Biochemist: A phenylalanine on a strand stands out among the many charged residues of this site. The target is a phage tail assembly protein from Elstera, possibly just one domain of it: MDKLTYTLETPVQFTASRRVEELRFRSELKAGDLERLDRAEGRIGGTFQILAALSGEPVELIRALSAQDYLKIVEFLRPFCHPFLGTGAS

The starting design is a 91-residue minibinder: GLTAREAAAQEEEGLFAEFEAIDKDELDEEALEQVQKLHAELAKKGDEIIKKYPNNPRRLRRELRRVVRRLRRKLRRVLRRHRRRARAAAQ

Co-folded model of the target and the binder:
Amino acid sequence: MDKLTYTLETPVQFTASRRVEELRFRSELKAGDLERLDRAEGRIGGTFQILAALSGEPVELIRALSAQDYLKIVEFLRPFCHPFLGTGAS
Amino acid sequence: GLTAREAAAQEEEGLFAEFEAIDKDELDEEALEQVQKLHAELAKKGDEIIKKYPNNPRRLRRELRRVVRRLRRKLRRVLRRHRRRARAAAQ
Repeated sequence: MDKLTYTLETPVQFTASRRVEELRFRSELKAGDLERLDRAEGRIGGTFQILAALSGEPVELIRALSAQDYLKIVEFLRPFCHPFLGTGAS
Repeated sequence: GLTAREAAAQEEEGLFAEFEAIDKDELDEEALEQVQKLHAELAKKGDEIIKKYPNNPRRLRRELRRVVRRLRRKLRRVLRRHRRRARAAAQ
């Protein structure tokens, strides 16, 4: 199993019953995960969708991450998940 | 007395356990996205109900229980459809 674990610096209270303190990601994209990009708005929206696919978490939880945790997660995953690492430069 | 958040957590606990029991790596993309949408809907409706009834735990529990029951039914439907698709693909 190739799960990658990132511990949040700012935990997310996603529902009344769920406080999220870490996220676990697959280390590889599946072709089906890329279908989410057809429904995403913008490059950041696409990245959110890929993170949701890899973590199994709703995209709304990904949007609720602190900006610091989001950026660190993107860098944490960059060596493992090629297609969404197109940078955002263009 | 429990806070509104604590009362809501008690009502949501069973459905959250069902979400956690799903092997999300086994779901196709369609099923995963549908499960994620249901989880997000729980978050949204729970927050709305907590805000609507901050000092009325009986009404909060009643309203949230209705939401949880509906979402549980939807979740089971999503998983049934996924299993049907998975079996068809294996043939």

How do we judge substitutions in the binder?

Structural biologist: We compare each variant with the reference, meaning the best design so far. All structures and binding effects here are computed, not measured.

Biochemist: What does p.Glu12Ala do, in the first helix?

Structural biologist: It ranks far worse. Binder Glu12 hydrogen-bonds to target Thr15 and Ser17 and to the backbone of Ala16 and Ser17. Alanine's methyl group cannot make these bonds, which may be why the variant has no reliable placement on the target.

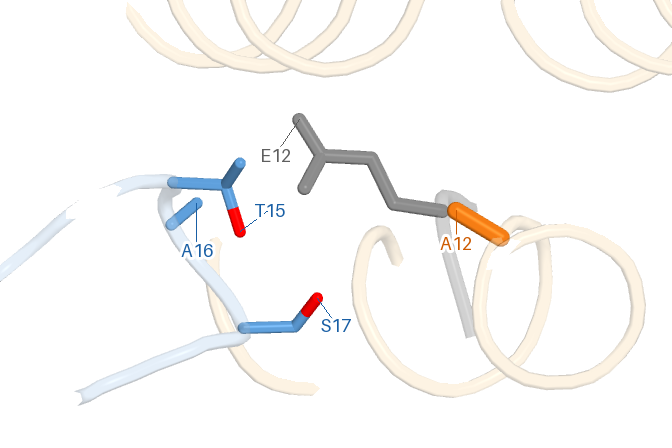
Close-up of p.Glu12Ala, with the old side chain gray, the new one orange, and target Thr15, Ala16 and Ser17 blue. Throughout, dashed lines are the polar contacts of just the one model drawn; the description keeps to bonds found in a majority of the models.

Biochemist: And p.Ala40Phe, in the second helix?

Structural biologist: It is predicted to be very harmful. Binder Ala40 rests against target Glu60, and with phenylalanine no convincing complex emerges. I infer that there is too little room for a ring.

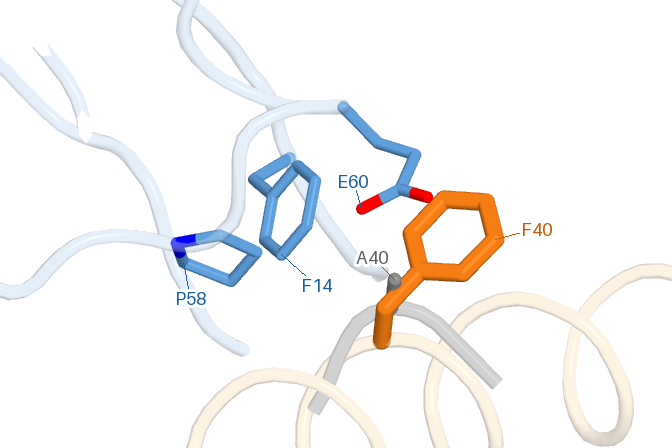
Binder p.Ala40Phe with target Phe14, Pro58 and Glu60.

Biochemist: What about p.Glu12Ala together with p.Lys24Asp and p.Ala43Phe?

Structural biologist: That variant ranks far worse, and its docking is uncertain. In the reference, binder Lys24 in the loop touches target Gly56, and binder Ala43 in the second helix touches target Phe14. Losing Glu12 is very damaging by itself, so we learn little about the other two substitutions.

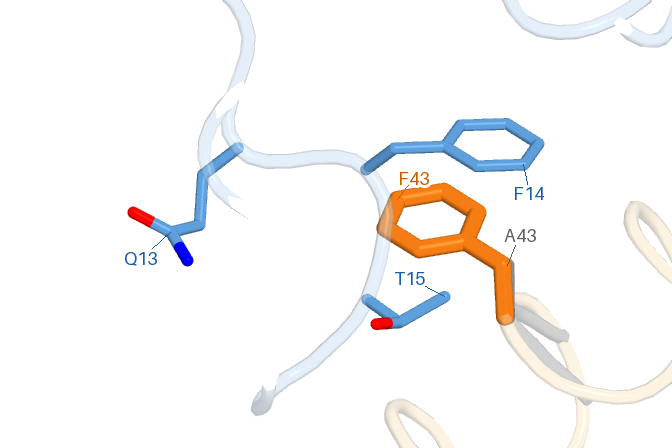
The p.Ala43Phe site, with the variant laid onto the earlier design's pose, beside target Gln13, Phe14 and Thr15.

Biochemist: How does p.His39Met fare, in the second helix?

Structural biologist: It is predicted to bind far better and becomes the reference. Binder His39 lies against target Phe14, Arg18 and Pro58, whereas methionine keeps only Pro58. Meanwhile binder Phe16 gains packing against target Phe14 and Thr15. A flexible, nonpolar chain may suit the proline ring and let the first helix settle onto the strand. The gain comes even though binder Glu12 loses its packing on target Ala16 and binder Glu20 approaches the like charge of target Glu57.

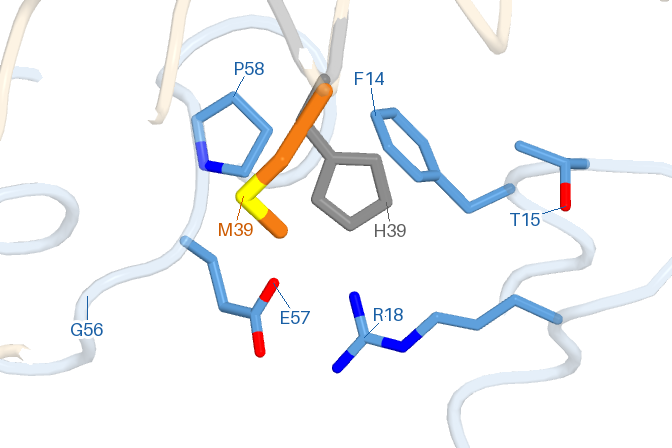
Binder p.His39Met among target Phe14, Thr15, Arg18 and Pro58.

Biochemist: With Met39 carried forward, what does p.Glu13Ser do?

Structural biologist: It ranks about the same, so the reference stays. Either side chain at this first-helix position only grazes target Ser17, leaving little to gain or lose.

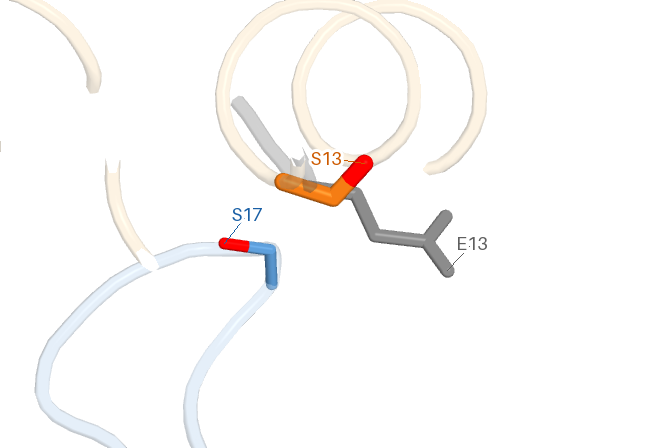
Binder p.Glu13Ser beside target Ser17.

Biochemist: And p.Arg5Val, earlier in that helix?

Structural biologist: It is predicted to be harmless, but brings no benefit and is not kept. Arginine and valine both sit at the fringe of target Ala16, where the charge apparently matters little.

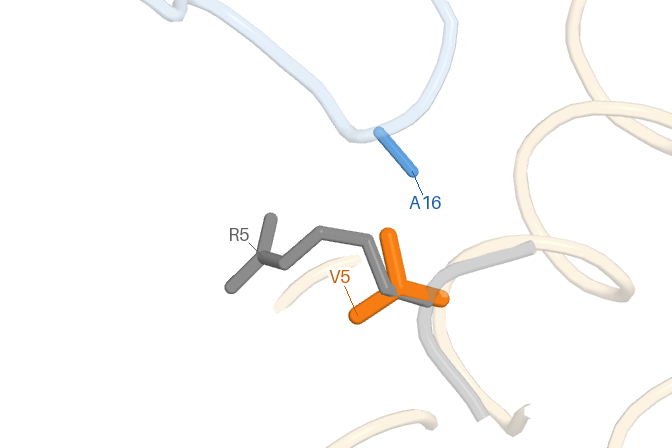
Binder p.Arg5Val beside target Ala16.

Biochemist: What comes of combining p.Phe16Leu, p.Met39Leu and p.Ala43Val?

Structural biologist: They are predicted to destabilize the complex greatly. Binder Phe16 normally covers target Phe14, Thr15 and Arg18, while binder Met39 meets target Pro58 and binder Ala43 meets target Phe14. The variant cannot be placed with confidence. All three replacements are nonpolar, which suggests that shape matters on this patch, but I cannot blame any one of them.

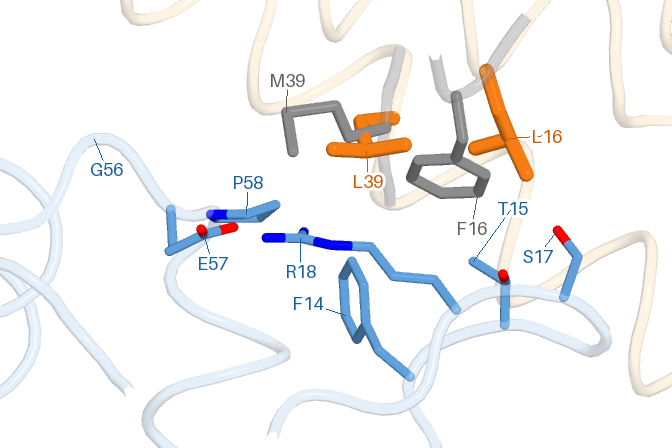
Binder p.Met39Leu and p.Phe16Leu with target Phe14, Thr15, Arg18 and Pro58.

Biochemist: How about p.Ala40Leu?

Structural biologist: It ranks far worse. Leucine still touches target Glu60, and binder Ala43 gains contact with target Thr15. However, binder Glu12 loses its bond to the backbone of target Ala16, and binder Phe16 leaves target Phe14. Bulk here probably shifts the binder, which would also fit the phenylalanine result.

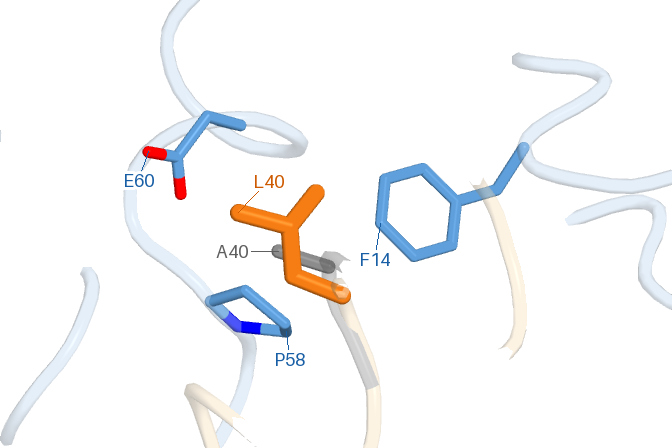
Binder p.Ala40Leu with target Phe14, Pro58 and Glu60.

Biochemist: In the loop, what is the effect of p.Asp25Tyr?

Structural biologist: The variant is predicted to bind worse. Binder Asp25 forms salt bridges with target Lys3 and Arg26, and its backbone bonds to target Lys30. Tyrosine instead lies against target Lys3, Arg26 and Ser55 and bonds to the backbone of Arg24 and Ser55. Binder Glu29 also loses packing against target Arg36. The new contacts seem a poor exchange for a negative charge between two positive ones.

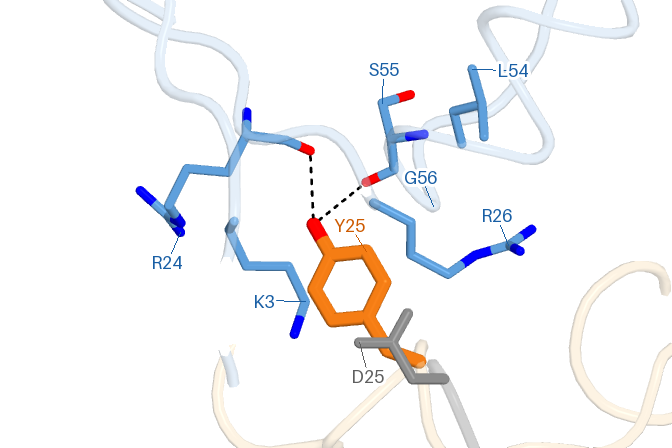
Binder p.Asp25Tyr with target Lys3, Arg24, Arg26 and Ser55.

Biochemist: Where does p.Ala43His rank?

Structural biologist: Worse than the reference. Histidine keeps alanine's contact with target Phe14 and adds a hydrogen bond to that residue's backbone, so the contacts do not explain the decline.

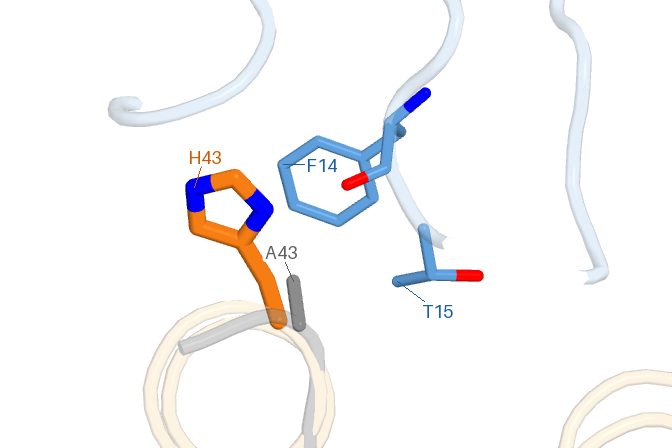
Binder p.Ala43His beside target Phe14 and Thr15.

Biochemist: What happens with p.Glu12Trp?

Structural biologist: It is predicted to be very harmful. Glutamate's hydrogen bonds to the target's Thr15 to Ser17 stretch give way to a complex with no dependable arrangement. Tryptophan offers plenty of surface but, like alanine, lacks the carboxylate that this stretch appears to need.

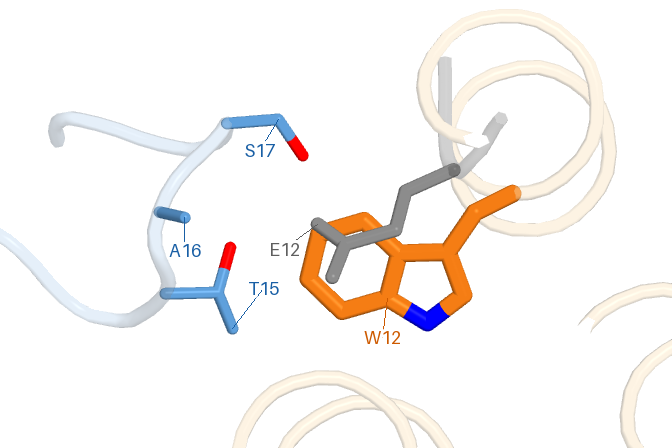
Binder p.Glu12Trp with target Thr15, Ala16 and Ser17.

Biochemist: And p.Lys24Tyr, in the loop?

Structural biologist: That ranks far worse. Lysine lies against target Gly56, which tyrosine hardly reaches. Binder Phe16 also loses target Phe14, and binder Glu20 loses its salt bridge to target Arg18, although it escapes target Glu57. The effect seems to spread from the loop to the seating of the first helix.

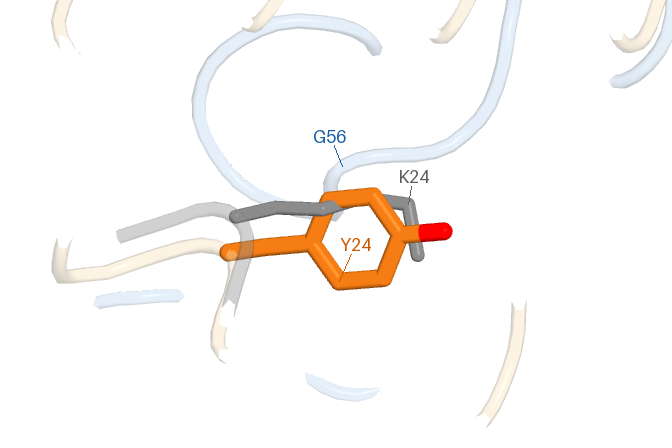
Binder p.Lys24Tyr beside target Gly56.

Biochemist: What does p.Glu12Ala do now that Met39 is present?

Structural biologist: It is again predicted to bind far worse. Without the side chain that bonds to target Thr15, Ala16 and Ser17, the binder finds no clear position. Met39 evidently cannot compensate.

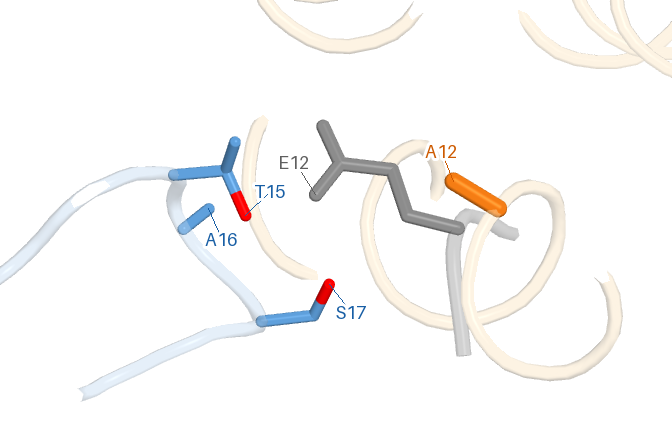
Binder p.Glu12Ala with target Thr15, Ala16 and Ser17.

Biochemist: How does p.Glu20Leu compare, in the first helix?

Structural biologist: It ranks worse. Binder Glu20 pairs with target Arg18 but also sits near target Glu57. Leucine removes both the attraction and the repulsion, and only brushes Arg18. I infer that the salt bridge is worth more than the nearby like charge costs.

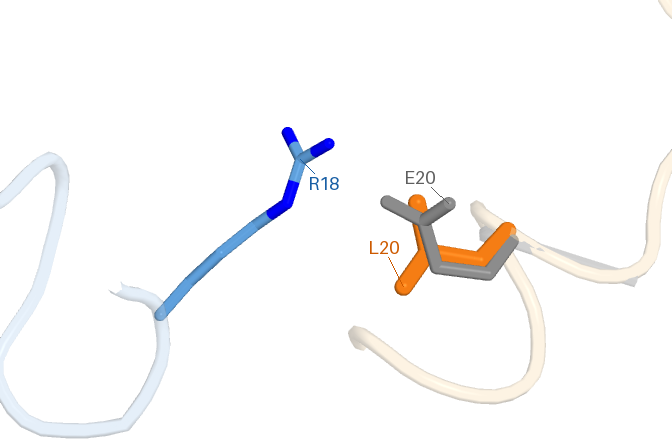
Binder p.Glu20Leu beside target Arg18.

Biochemist: What about p.Ala9Ile, p.Glu12Lys and p.Ala40Gly together?

Structural biologist: The combination is predicted to be strongly destabilizing. Binder Ala9, in the first helix, normally nestles against target Ala16 and Ser17, beside the Glu12 bonds. Neither Ile9 nor Lys12 holds a lasting contact, and Gly40 only skims target Pro58 and Glu60. Binder Glu13 now bonds to target Thr15 and Ser17, while binder Phe16 loses target Phe14 and Arg18. The helix may slip so that a neighboring glutamate stands in, but the three effects cannot be separated.

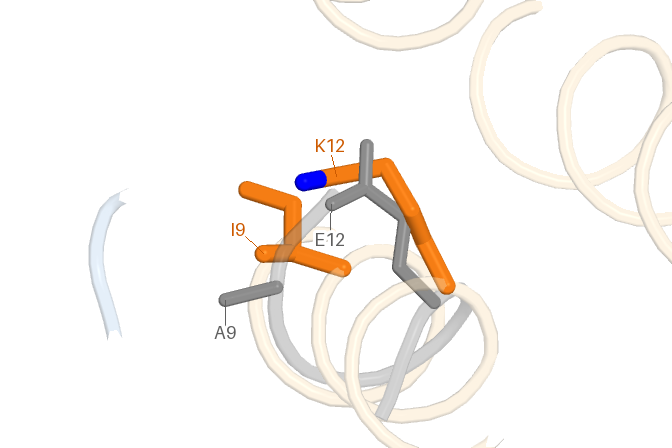
The p.Glu12Lys and p.Ala9Ile sites, with the old binder laid onto the new pose and no target residue close enough to draw.

Biochemist: What does p.Glu29Ser do, early in the second helix?

Structural biologist: It is predicted to be helpful, and this variant becomes the reference. Binder Glu29 has a salt bridge with target Arg36 but lies close to the negative target Asp33. Serine gives up that bridge, fits against target Gly32, and hydrogen-bonds to both the side chain and backbone of Asp33. In addition, the backbone of binder Leu27 gains a bond to target Lys30, and binder Leu32 meets target Ala53. A small hydroxyl-bearing residue plausibly allows a closer approach.

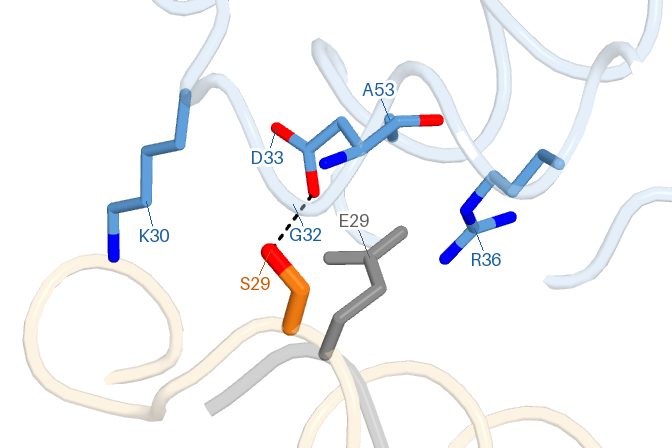
Binder p.Glu29Ser with target Lys30, Gly32, Asp33, Arg36 and Ala53.

Biochemist: On top of Met39 and Ser29, how do p.Phe16Asp, p.Glu30Asp and p.Leu32Val fare?

Structural biologist: The variant ranks better, and all three carry forward. Binder Asp16 gives up the ring's contact with target Phe14, still packs against target Thr15 and Arg18, and adds hydrogen bonds to Thr15 and Ser17. In the second helix, binder position 30 has no persistent contact before or after, and Val32 loses target Ala53 and just grazes target Arg36. Binder Glu20 and Leu42 gain packing on target Arg18 and Thr15, respectively. The new hydrogen bonds are a plausible explanation, but no variant isolates Asp16.

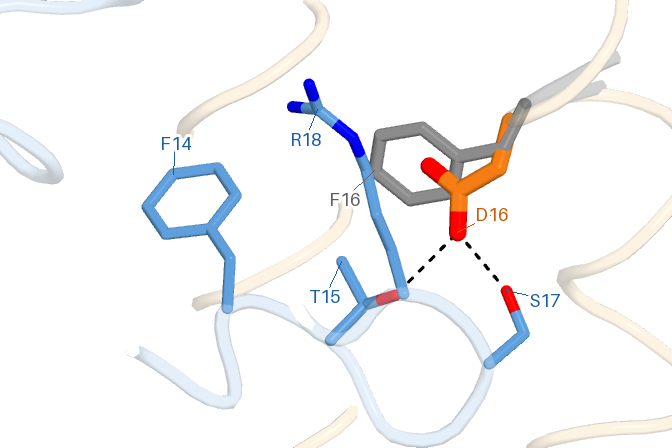
Binder p.Phe16Asp with target Phe14, Thr15, Ser17 and Arg18.

Biochemist: Against that reference, what about p.Leu27Lys in the loop?

Structural biologist: It is predicted to bind far worse, with no trustworthy docking. Binder Leu27 bonds to target Lys30 through its backbone, which lysine could also do, so that contact alone does not explain it. Repulsion between the lysines or a change in loop shape is possible.

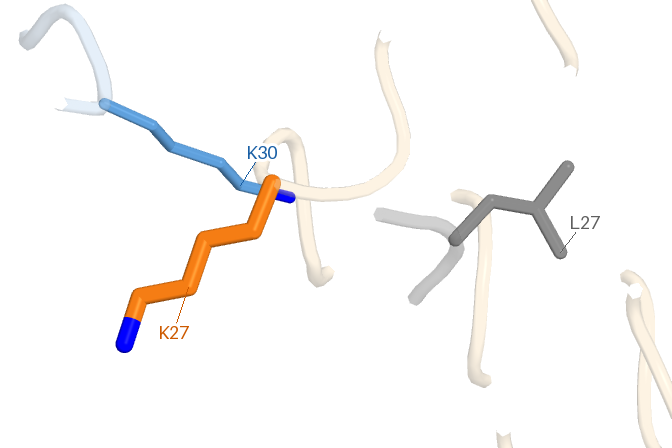
The p.Leu27Lys site, with the variant laid onto the earlier design's pose, beside target Lys30.

Biochemist: And p.Ser29Asp?

Structural biologist: The ranking is essentially unchanged, and Ser29 stays. Aspartate trades serine's contacts with target Gly32 and Asp33 for a salt bridge to target Lys30, while bringing a like charge near Asp33. Binder Asp25 also loses its contact with target Met1 and its backbone bond to Lys30. The gains and losses appear to cancel.

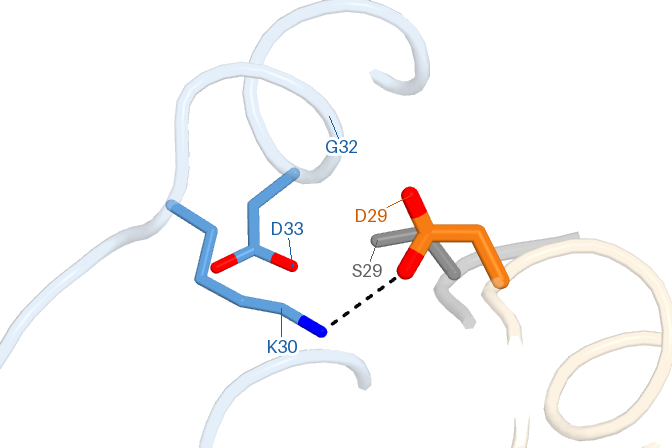
Binder p.Ser29Asp with target Lys30, Gly32 and Asp33.

Biochemist: Which design is best overall?

Structural biologist: The one carrying p.Phe16Asp, p.Glu29Ser, p.Glu30Asp, p.Leu32Val and p.His39Met. It ranks far better than the start, and its interface is predicted with confidence: GLTAREAAAQEEEGLDAEFEAIDKDELDSDAVEQVQKLMAELAKKGDEIIKKYPNNPRRLRRELRRVVRRLRRKLRRVLRRHRRRARAAAQ

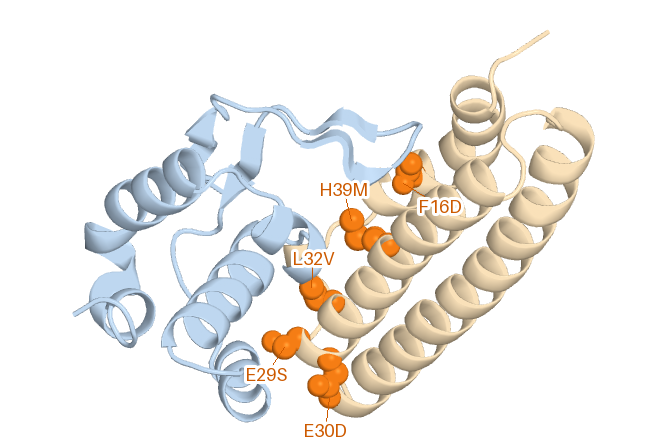
The whole final complex, with the target pale blue, the binder pale orange, and side chains that differ from the start as orange spheres.

Biochemist: So what does this target want from a binder?

Structural biologist: Along the first helix, the predictions favor carboxylates facing target Thr15 to Arg18. Binder Glu12 bonds to the backbone of target Ala16 and Ser17, and binder Glu20 pairs with target Arg18. Binder Asp16 fits this pattern, though its support comes only from a combined variant. In the binder's loop, they favor Lys24 against target Gly56, Asp25 between target Lys3 and Arg26, and leucine over lysine at 27.

In the second helix, they favor methionine at 39 against target Pro58, a short polar residue such as serine or aspartate at 29, and alanine at 40 and 43. Binder Gln36 bonds to target Arg36 and the backbone of Ala52, Gly56 and Glu57, and binder Glu33 pairs with target Arg39, though no variant tests either.

The predictions argue against removing the binder's negative charge at 12, 20 or 25, adding bulk at 40 or 43, or putting tyrosine at 24. Binder positions 5 and 13, at the edge of the interface, appear to leave room for change.